A tryptophan lay amid the helices of this binding site, with leucines, a methionine and other aromatic rings around it and charged side chains nearby. The target was a BetI-type transcriptional repressor C-terminal domain-containing protein from Nonomuraea, and the binder was a 91-residue minibinder. All structures, and all judgments of whether a swap helped, hurt or preserved binding, were computed rather than measured.

Target sequence: MRPPRRHHGGPGSSAAERLARLIRLSIPESGVEREEFVLWFEYFRVAIHGQIADADSAMADRFRQYFFDVIEQGVASGEFHPEDSPADIVEQLLGLLDGLGIAAVMGRRWMSCEHMHELVRDFAQNSLRVALPAARRV

Starting binder: MSKKLKELEKQKKAVKKVLRSYGLDDPEKGIVKDVKVEDGELVVVAKEGWEVRIDLDNKADPKIIADDPDDDFKAFKIAPLVVFIIGENSN

Computed backbone of the complex, before any changes:
């Protein structure tokens, strides 16, 4: 006897699949995605000077929540086995995305978008003790 | 209503201008298809069909219209930028 996939909530994204896609979507691969990232730099400049503190706090909390929810899902399901707290892993992951993204968008010779993607995936896999599947976009 | 509509039209122009300067609304390579005023909201429409809707009286809580979680995340990457542009253009 085998359960239908529909009865398990279907083949919807596992935590590993969701995380792989979130990481993939955070990589500035196209020219327009790089410009989107550049506009985020302007947002950070204004936020650092405290000009949008209340809105920035709400938006930052929501952005972190996307990653935190997926990581908590994977811990609850037994897919992820972190030794560090999920909150700290999220901070490290977002720090990598920001820092490596800056290098990639600036065109640093040592940081292609492909290499950035590899490094962020490697960090996530090591931190969560999981193999992440390949992420594809439609 | 006239005052709110005038402000929405002002913010629509500002958002379009900034998105254009970054190529985010480019017909071929951009992410954004349209920016419009609809039902008392500023609406950013993506080529892929998702939307970000901003009520100027509640800018900290943009509404996202998306068919799946990936589109929801894509919309949320844009939403703070739109709110940021509106904030810079408010006076």
């Amino acid at each position: 006897m085998r359960p239908p996939r529909r009865h398990h909530g279907g083949p919807g994204s596992s935590a590993a699949e969701r995380l792989a896609r979130l990481i993939r979507l955070s990589i500035p691969e196209s020219g327009v995605e790089r410009e989107e990232f550049v506009l985020w730099f302007e947002y950070f400049r204004v936020a650092i000077h405290g000009q949008i503190a209340d809105a920035d706090s709400a938006m930052a909390d929501r952005f972190r929540q996307y990653f935190f929810d997926v990581i908590e899902q994977g811990v609850a399901s037994g897919e992820f086995h972190p030794e560090d707290s999920p909150a700290d892993i999220v901070e490290q992951l977002l720090g990598l995305l920001d820092g490596l993204g800056i290098a990639a968008v600036m065109g640093r010779r040592w940081m292609s978008c492909e290499h950035m993607h590899e490094l962020v995936r490697d960090f996530a896999q090591n931190s969560l003790r999981v193999a992440l599947p390949a992420a594809r976009r439609v | 209503m006239s005052k709110k509509l005038k402000e929405l039209e002002k913010q629509k122009k500002a958002v379009k201008k900034v998105l254009r300067s970054y190529g985010l609304d480019d017909p071929e390579k951009g992410i954004v298809k349209d920016v419009k005023v609809e039902d008392g909201e500023l609406v950013v429409v993506a080529k892929e069909g998702w939307e970000v809707r901003i009520d100027l009286d509640n800018k900290a809580d943009p509404k996202i219209i998306a068919d799946d979680p990936d589109d929801d995340f894509k919309a949320f990457k844009i939403a703070p930028l739109v709110v940021f542009i509106i904030g810079e253009n408010s006076n």

In the starting model, the binder's second helix ran along the site, with K77, P80 and L81 meeting that tryptophan, target W40. Binder F73 and F76 lay against target F63 and Y66, while binder F84 reached target Y43. Each mutant was made from the running best and compared with it.

## Mutant 1: K12→E/P62→F

Binder K12, in the first helix, had no lasting contact with the target, while the loop residue P62 rested on target M59. With both swaps applied, binding was predicted to strengthen, and this mutant became the running best.

E12 also stayed off the target, but F62 touched target R62 as well as M59. The larger side chain probably covered more surface, although neither swap was tested alone.

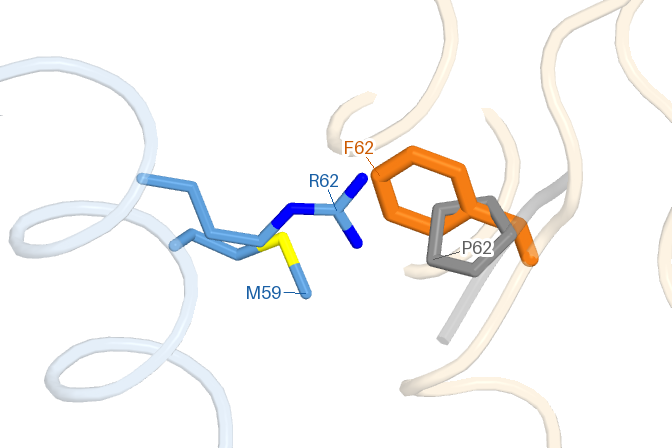
Binder P62→F beside target M59 and R62, with the old side chain gray, the new one orange and target residues blue. Each close-up shows one of several predicted models, with close polar atoms joined by dashes; the discussion ignores those that don't recur across predictions.

## Mutant 2: D70→E

Binder D70, in the second helix, formed a salt bridge with target R21 and touched target L25. Our model estimated that the swap diminished binding, so D70 stayed.

Glutamate kept both interactions, leaving the loss unexplained by contacts. Its longer, more flexible side chain may have fitted the same space less comfortably.

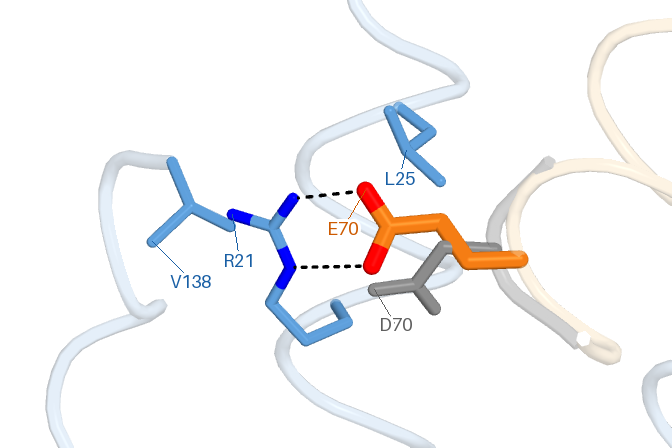
Binder D70→E with target R21, L25 and V138.

## Mutant 3: P80→F

Binder P80 sat within the second helix, against target W40 and M59. Relative to the running best, the swap gave a better predicted binder, and it was carried forward.

F80 kept those partners and reached target Y43. Elsewhere, binder A60 gained contact with target A55 and R62, while binder K77 lost a backbone hydrogen bond to target W40. The ring plausibly filled a hydrophobic hollow, and removing proline may also have relaxed the helix.

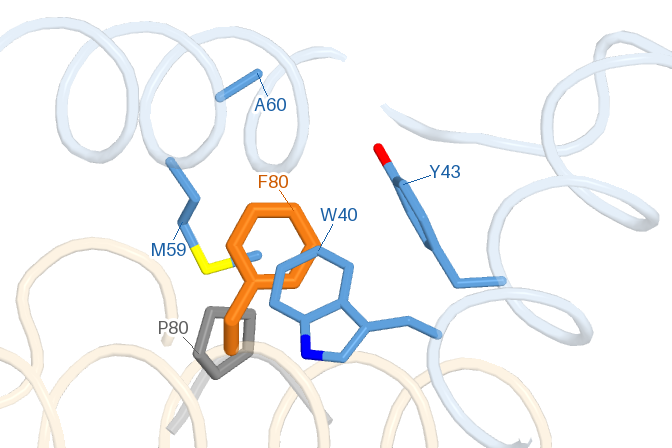
Binder P80→F among target W40, Y43, M59 and A60.

## Mutant 4: D72→R

Binder D72, early in the second helix, leaned on target Y66 and hydrogen-bonded to it. Following the swap, the binder was expected to hold the target less tightly, and it was set aside.

R72 made only a backbone hydrogen bond to target Y66. A long, positive side chain apparently suited this spot less well than a short, polar one.

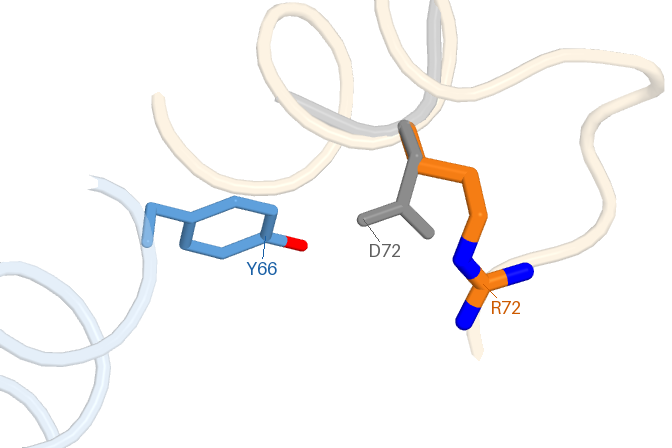
Binder D72→R next to target Y66.

## Mutant 5: E88→V

Binder E88, near the end of the second helix, touched target V46. With valine in its place, predicted binding remained about the same, and the running best stood.

V88 had no regular partner on the target, which suggested that the lost contact had contributed little.

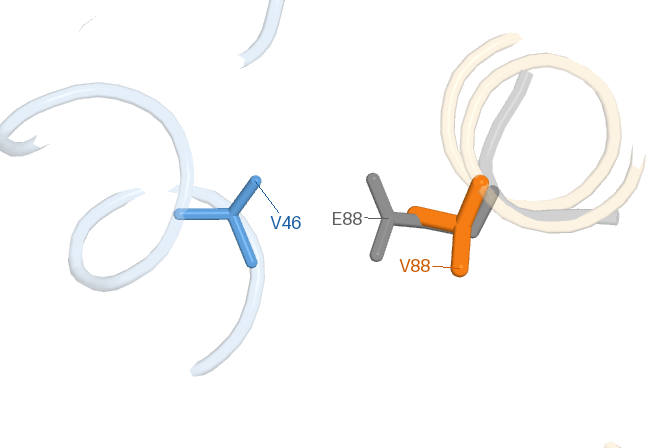
Binder E88→V near target V46.

## Mutant 6: A79→G

Binder A79 lay in the second helix without consistently touching the target. Our model estimated that glycine boosted binding, making this the new running best.

G79 did not engage the target either. Binder F62 traded packing against target R62 for a backbone hydrogen bond, and binder F76 and K77 lost touch with target M59 and F63, respectively. These shifts did not explain the gain. Glycine usually destabilizes a helix, but here it may have let the neighbors settle differently.

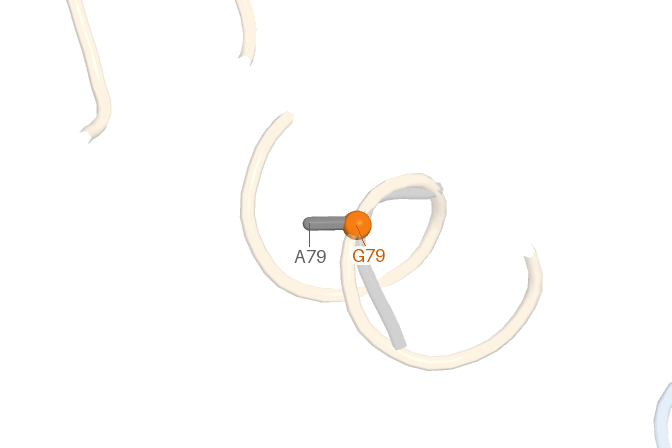
Binder A79→G, with no target residue near enough to draw.

## Mutant 7: L81→A

Binder L81, in the second helix, nestled against target L39 and W40. Compared with the running best, the alanine mutant was a poorer binder in the model and was dropped.

A81 still touched target L39 but no longer reached W40. Lost hydrophobic packing was the likely cost, and gains elsewhere, including a salt bridge from binder K77 to target E36, did not offset it.

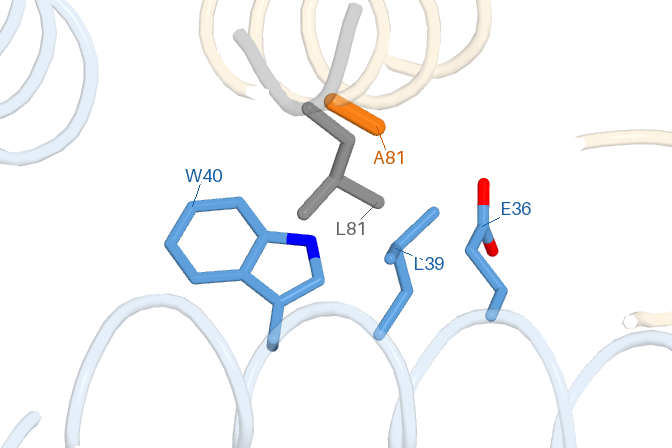
Binder L81→A with target E36, L39 and W40.

## Mutant 8: D70→L

Binder D70 now lay against both target R21 and L25, still pairing its charge with the arginine. After this swap, the binder was predicted to bind less tightly, so aspartate was retained.

L70 touched the same residues but could not form the salt bridge. Taken with the glutamate result, this suggested that the position favored a side chain both negative and short.

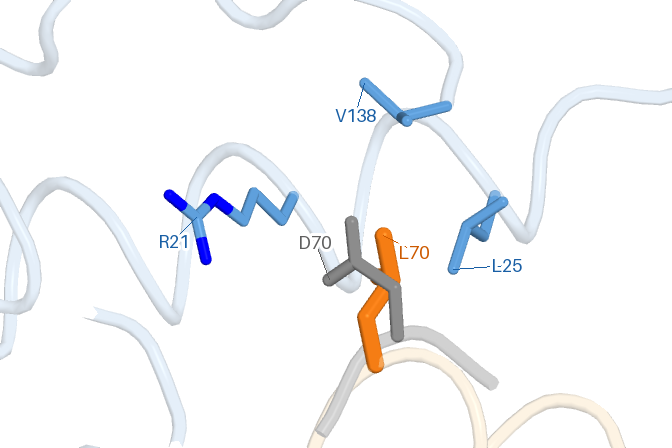
Binder D70→L beside target R21, L25 and V138.

## Mutant 9: K77→F

Binder K77, midway along the second helix, lay against target W40 and hydrogen-bonded to the backbone of target L25. When phenylalanine was introduced, modelled binding weakened, and the swap was not kept.

F77 touched target E36 and W40, but the hydrogen bond was gone. Lysine offers a hydrocarbon stem with a polar tip, and the ring probably substituted only for the stem.

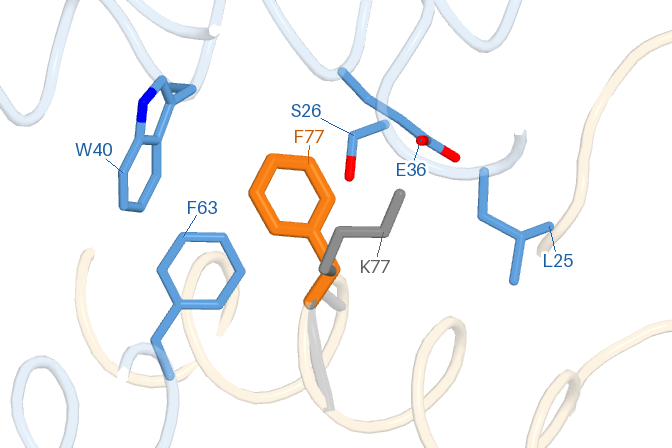
Binder K77→F among target L25, S26, E36, W40 and F63.

## Mutant 10: F80→L

Binder F80 sat among target W40, Y43 and M59. Our model estimated that leucine reduced binding, and F80 remained.

L80 reached the same partners, so the difference may have lain in the quality of packing. A broad, flat ring offers aromatic neighbors more surface than a small branched chain does.

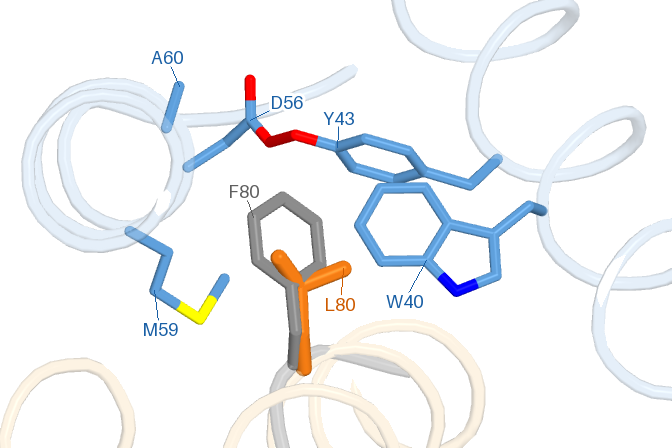
Binder F80→L with target W40, Y43, D56, M59 and A60.

## Mutant 11: D67→F

Binder D67, in the loop before the second helix, had no stable target contact. Relative to the running best, the swap produced a roughly equivalent predicted binder and was not adopted.

The new ring found no partner either, so its hydrophobic surface presumably went unused.

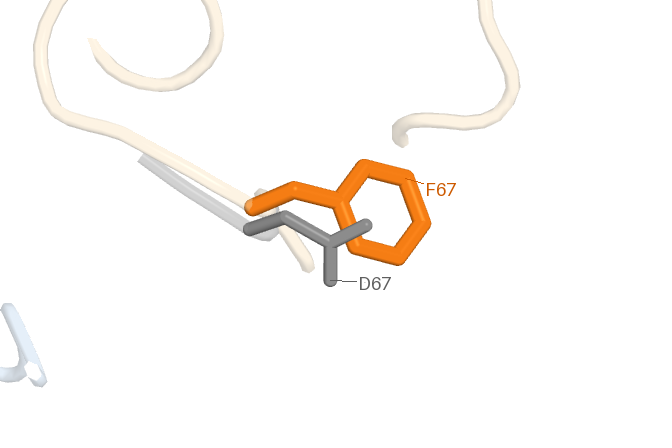
Binder D67→F, with no target residue within drawing range.

## Mutant 12: D68→N

Binder D68, next along the loop, likewise made no sustained contact. Following the swap, the binder was expected to bind about as tightly as the running best, which stayed in place.

N68 remained unengaged, suggesting that the charge here mattered little to the interface.

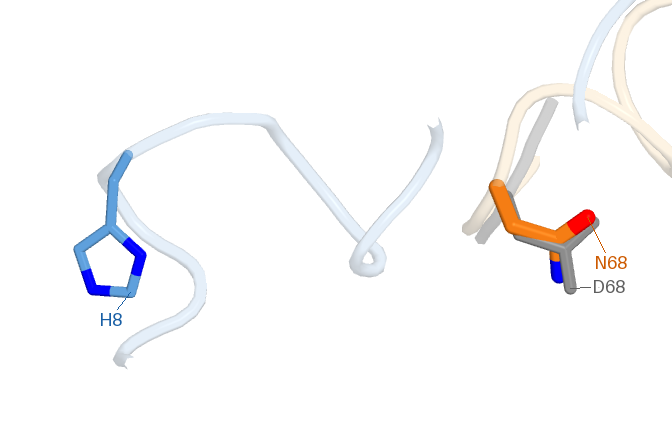
Binder D68→N with target H8.

## Mutant 13: F80→P

This swap restored the original proline where binder F80 had been touching target W40, Y43 and M59. With it applied, predicted binding weakened sharply, and the mutant was discarded.

The model could not place the binder reliably, so no new contacts could be read. Proline removed the ring and a backbone hydrogen-bond donor. It also now followed G79, a pairing that may have disturbed the helix more than the starting alanine and proline had.

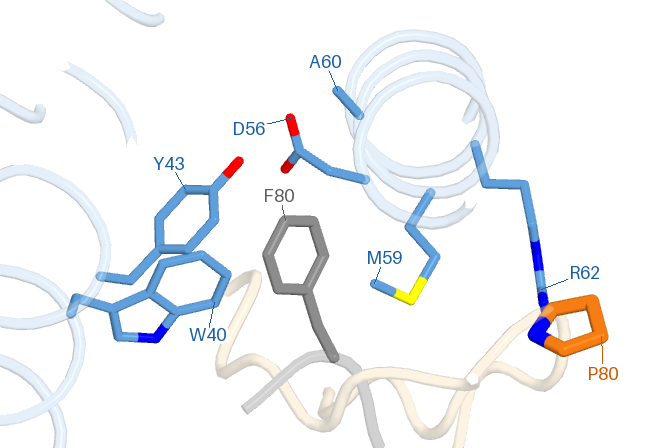
Binder F80→P, overlaid on the earlier design's pose, with target W40, Y43, D56, M59, A60 and R62.

## Mutant 14: G23→D/L81→W

Binder G23, in a loop, only grazed target V32, while binder L81 rested on target L39 and W40. Our model estimated that the pair greatly diminished binding, and neither swap was kept.

D23 still just brushed target V32. W81 retained target L39 but lost W40, as did binder K77. The bulky indole may have crowded the helix away from the target's tryptophan, although the loop swap could have shared the blame.

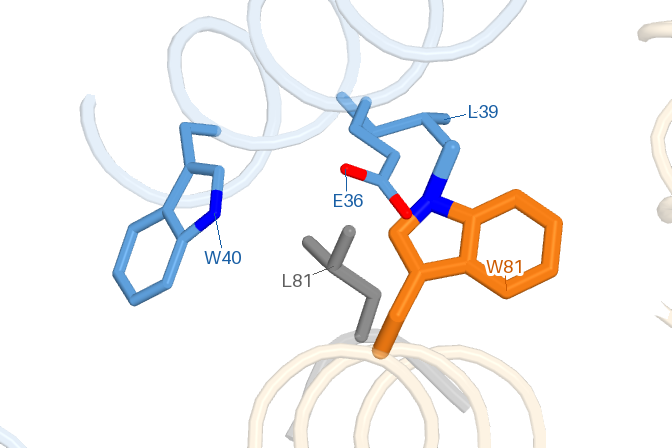
Binder L81→W beside target E36, L39 and W40.

## Mutant 15: F62→L

Binder F62 covered target M59 and made a backbone hydrogen bond with target R62. Against the running best, the leucine mutant was computed to be a comparable binder, so F62 stayed.

L62 preserved both interactions. A sizeable hydrophobic side chain seemed sufficient here, with or without a ring.

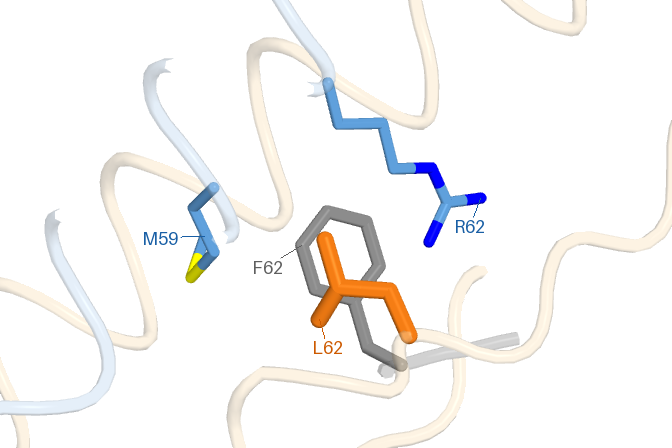
Binder F62→L next to target M59 and R62.

## Mutant 16: L81→F

Binder L81, the neighbor of target L39 and W40, was this time swapped alone. Afterward, the binder was predicted to bind far less tightly, and leucine was retained.

F81 touched only target L39, and binder K77 again came away from target W40. The resemblance to the tryptophan mutant suggested a space that leucine filled, alanine underfilled and aromatic rings could not fit.

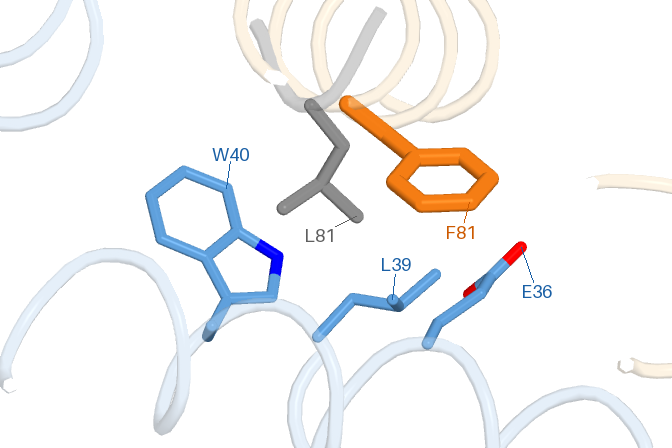
Binder L81→F with target E36, L39 and W40.

## Mutant 17: A66→M/D72→S

Binder A66, in a loop, had no persistent target contact, while binder D72 touched and hydrogen-bonded to target Y66. With both swaps applied, predicted binding was essentially unchanged, and the running best stood.

M66 stayed off the target, and S72 kept the hydrogen bond. The salt bridge to target R21 passed from binder D70 to D71. Unlike arginine, serine seemed to fill aspartate's role as a short polar partner, though it was not tested alone.

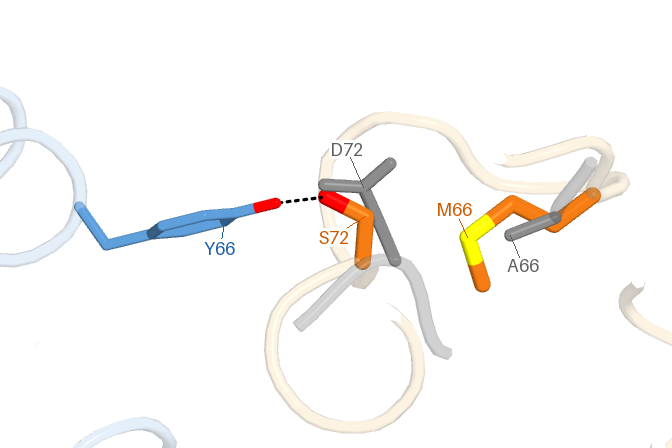
Binder A66→M/D72→S, shown with target Y66.

## Mutant 18: F62→Y/K77→R

Binder F62 met target M59 and R62, and binder K77 spanned target W40 and the L25 backbone. Our model estimated that these swaps left binding about the same, and they were not carried forward.

Y62 stayed on target M59 but lost the backbone hydrogen bond to target R62. R77 kept lysine's interactions, adding a salt bridge to target E36 and packing against target F63. Both swaps may simply have been tolerated, or their effects may have cancelled.

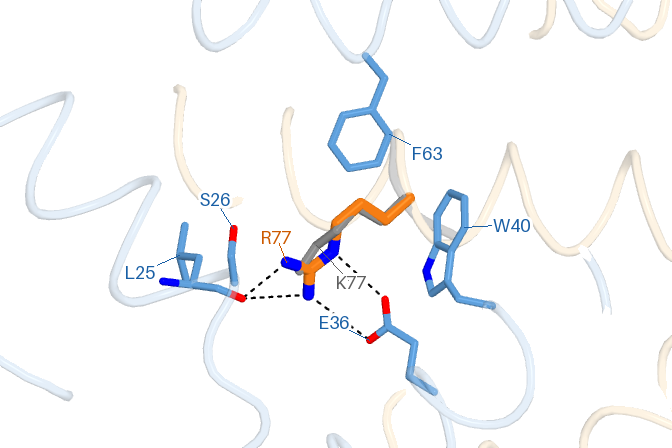
Binder K77→R among target L25, S26, E36, W40 and F63.

## The overall best and the site's preferences

Mutant 6, carrying K12→E/P62→F/A79→G/P80→F, was the overall best. It was predicted to bind far better than the starting design, and its interface was modelled with confidence.

Final binder: MSKKLKELEKQEKAVKKVLRSYGLDDPEKGIVKDVKVEDGELVVVAKEGWEVRIDLDNKADFKIIADDPDDDFKAFKIGFLVVFIIGENSN

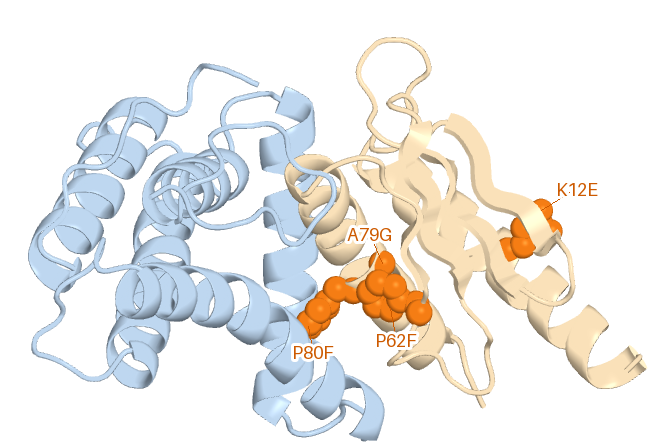
The whole final complex, with the target pale blue, the binder pale orange and the side chains that differ from the start as orange spheres.

The predictions favored a helix presenting a fitted hydrophobic face to target W40 and its neighbors, with phenylalanine at binder position 80 and leucine at 81. Binder F73, F76 and F84 extended that face, and binder Y22 lay on target E35, V38 and L39, though none of these was varied. Glycine was preferred to alanine at binder position 79, for unclear reasons.

Around this core, the modelled binder did best with a short acid at 70 facing target R21, a small hydrogen-bonding residue at 72 facing target Y66, and a long, positive hydrogen-bond donor at 77 reaching the target L25 backbone. A sizeable hydrophobic residue at 62 suited target M59. The predictions argued most strongly against proline at binder position 80 and aromatic rings at 81, and also against shrinking either residue, lengthening or neutralizing 70, placing arginine at 72, or giving up the polar tip at 77.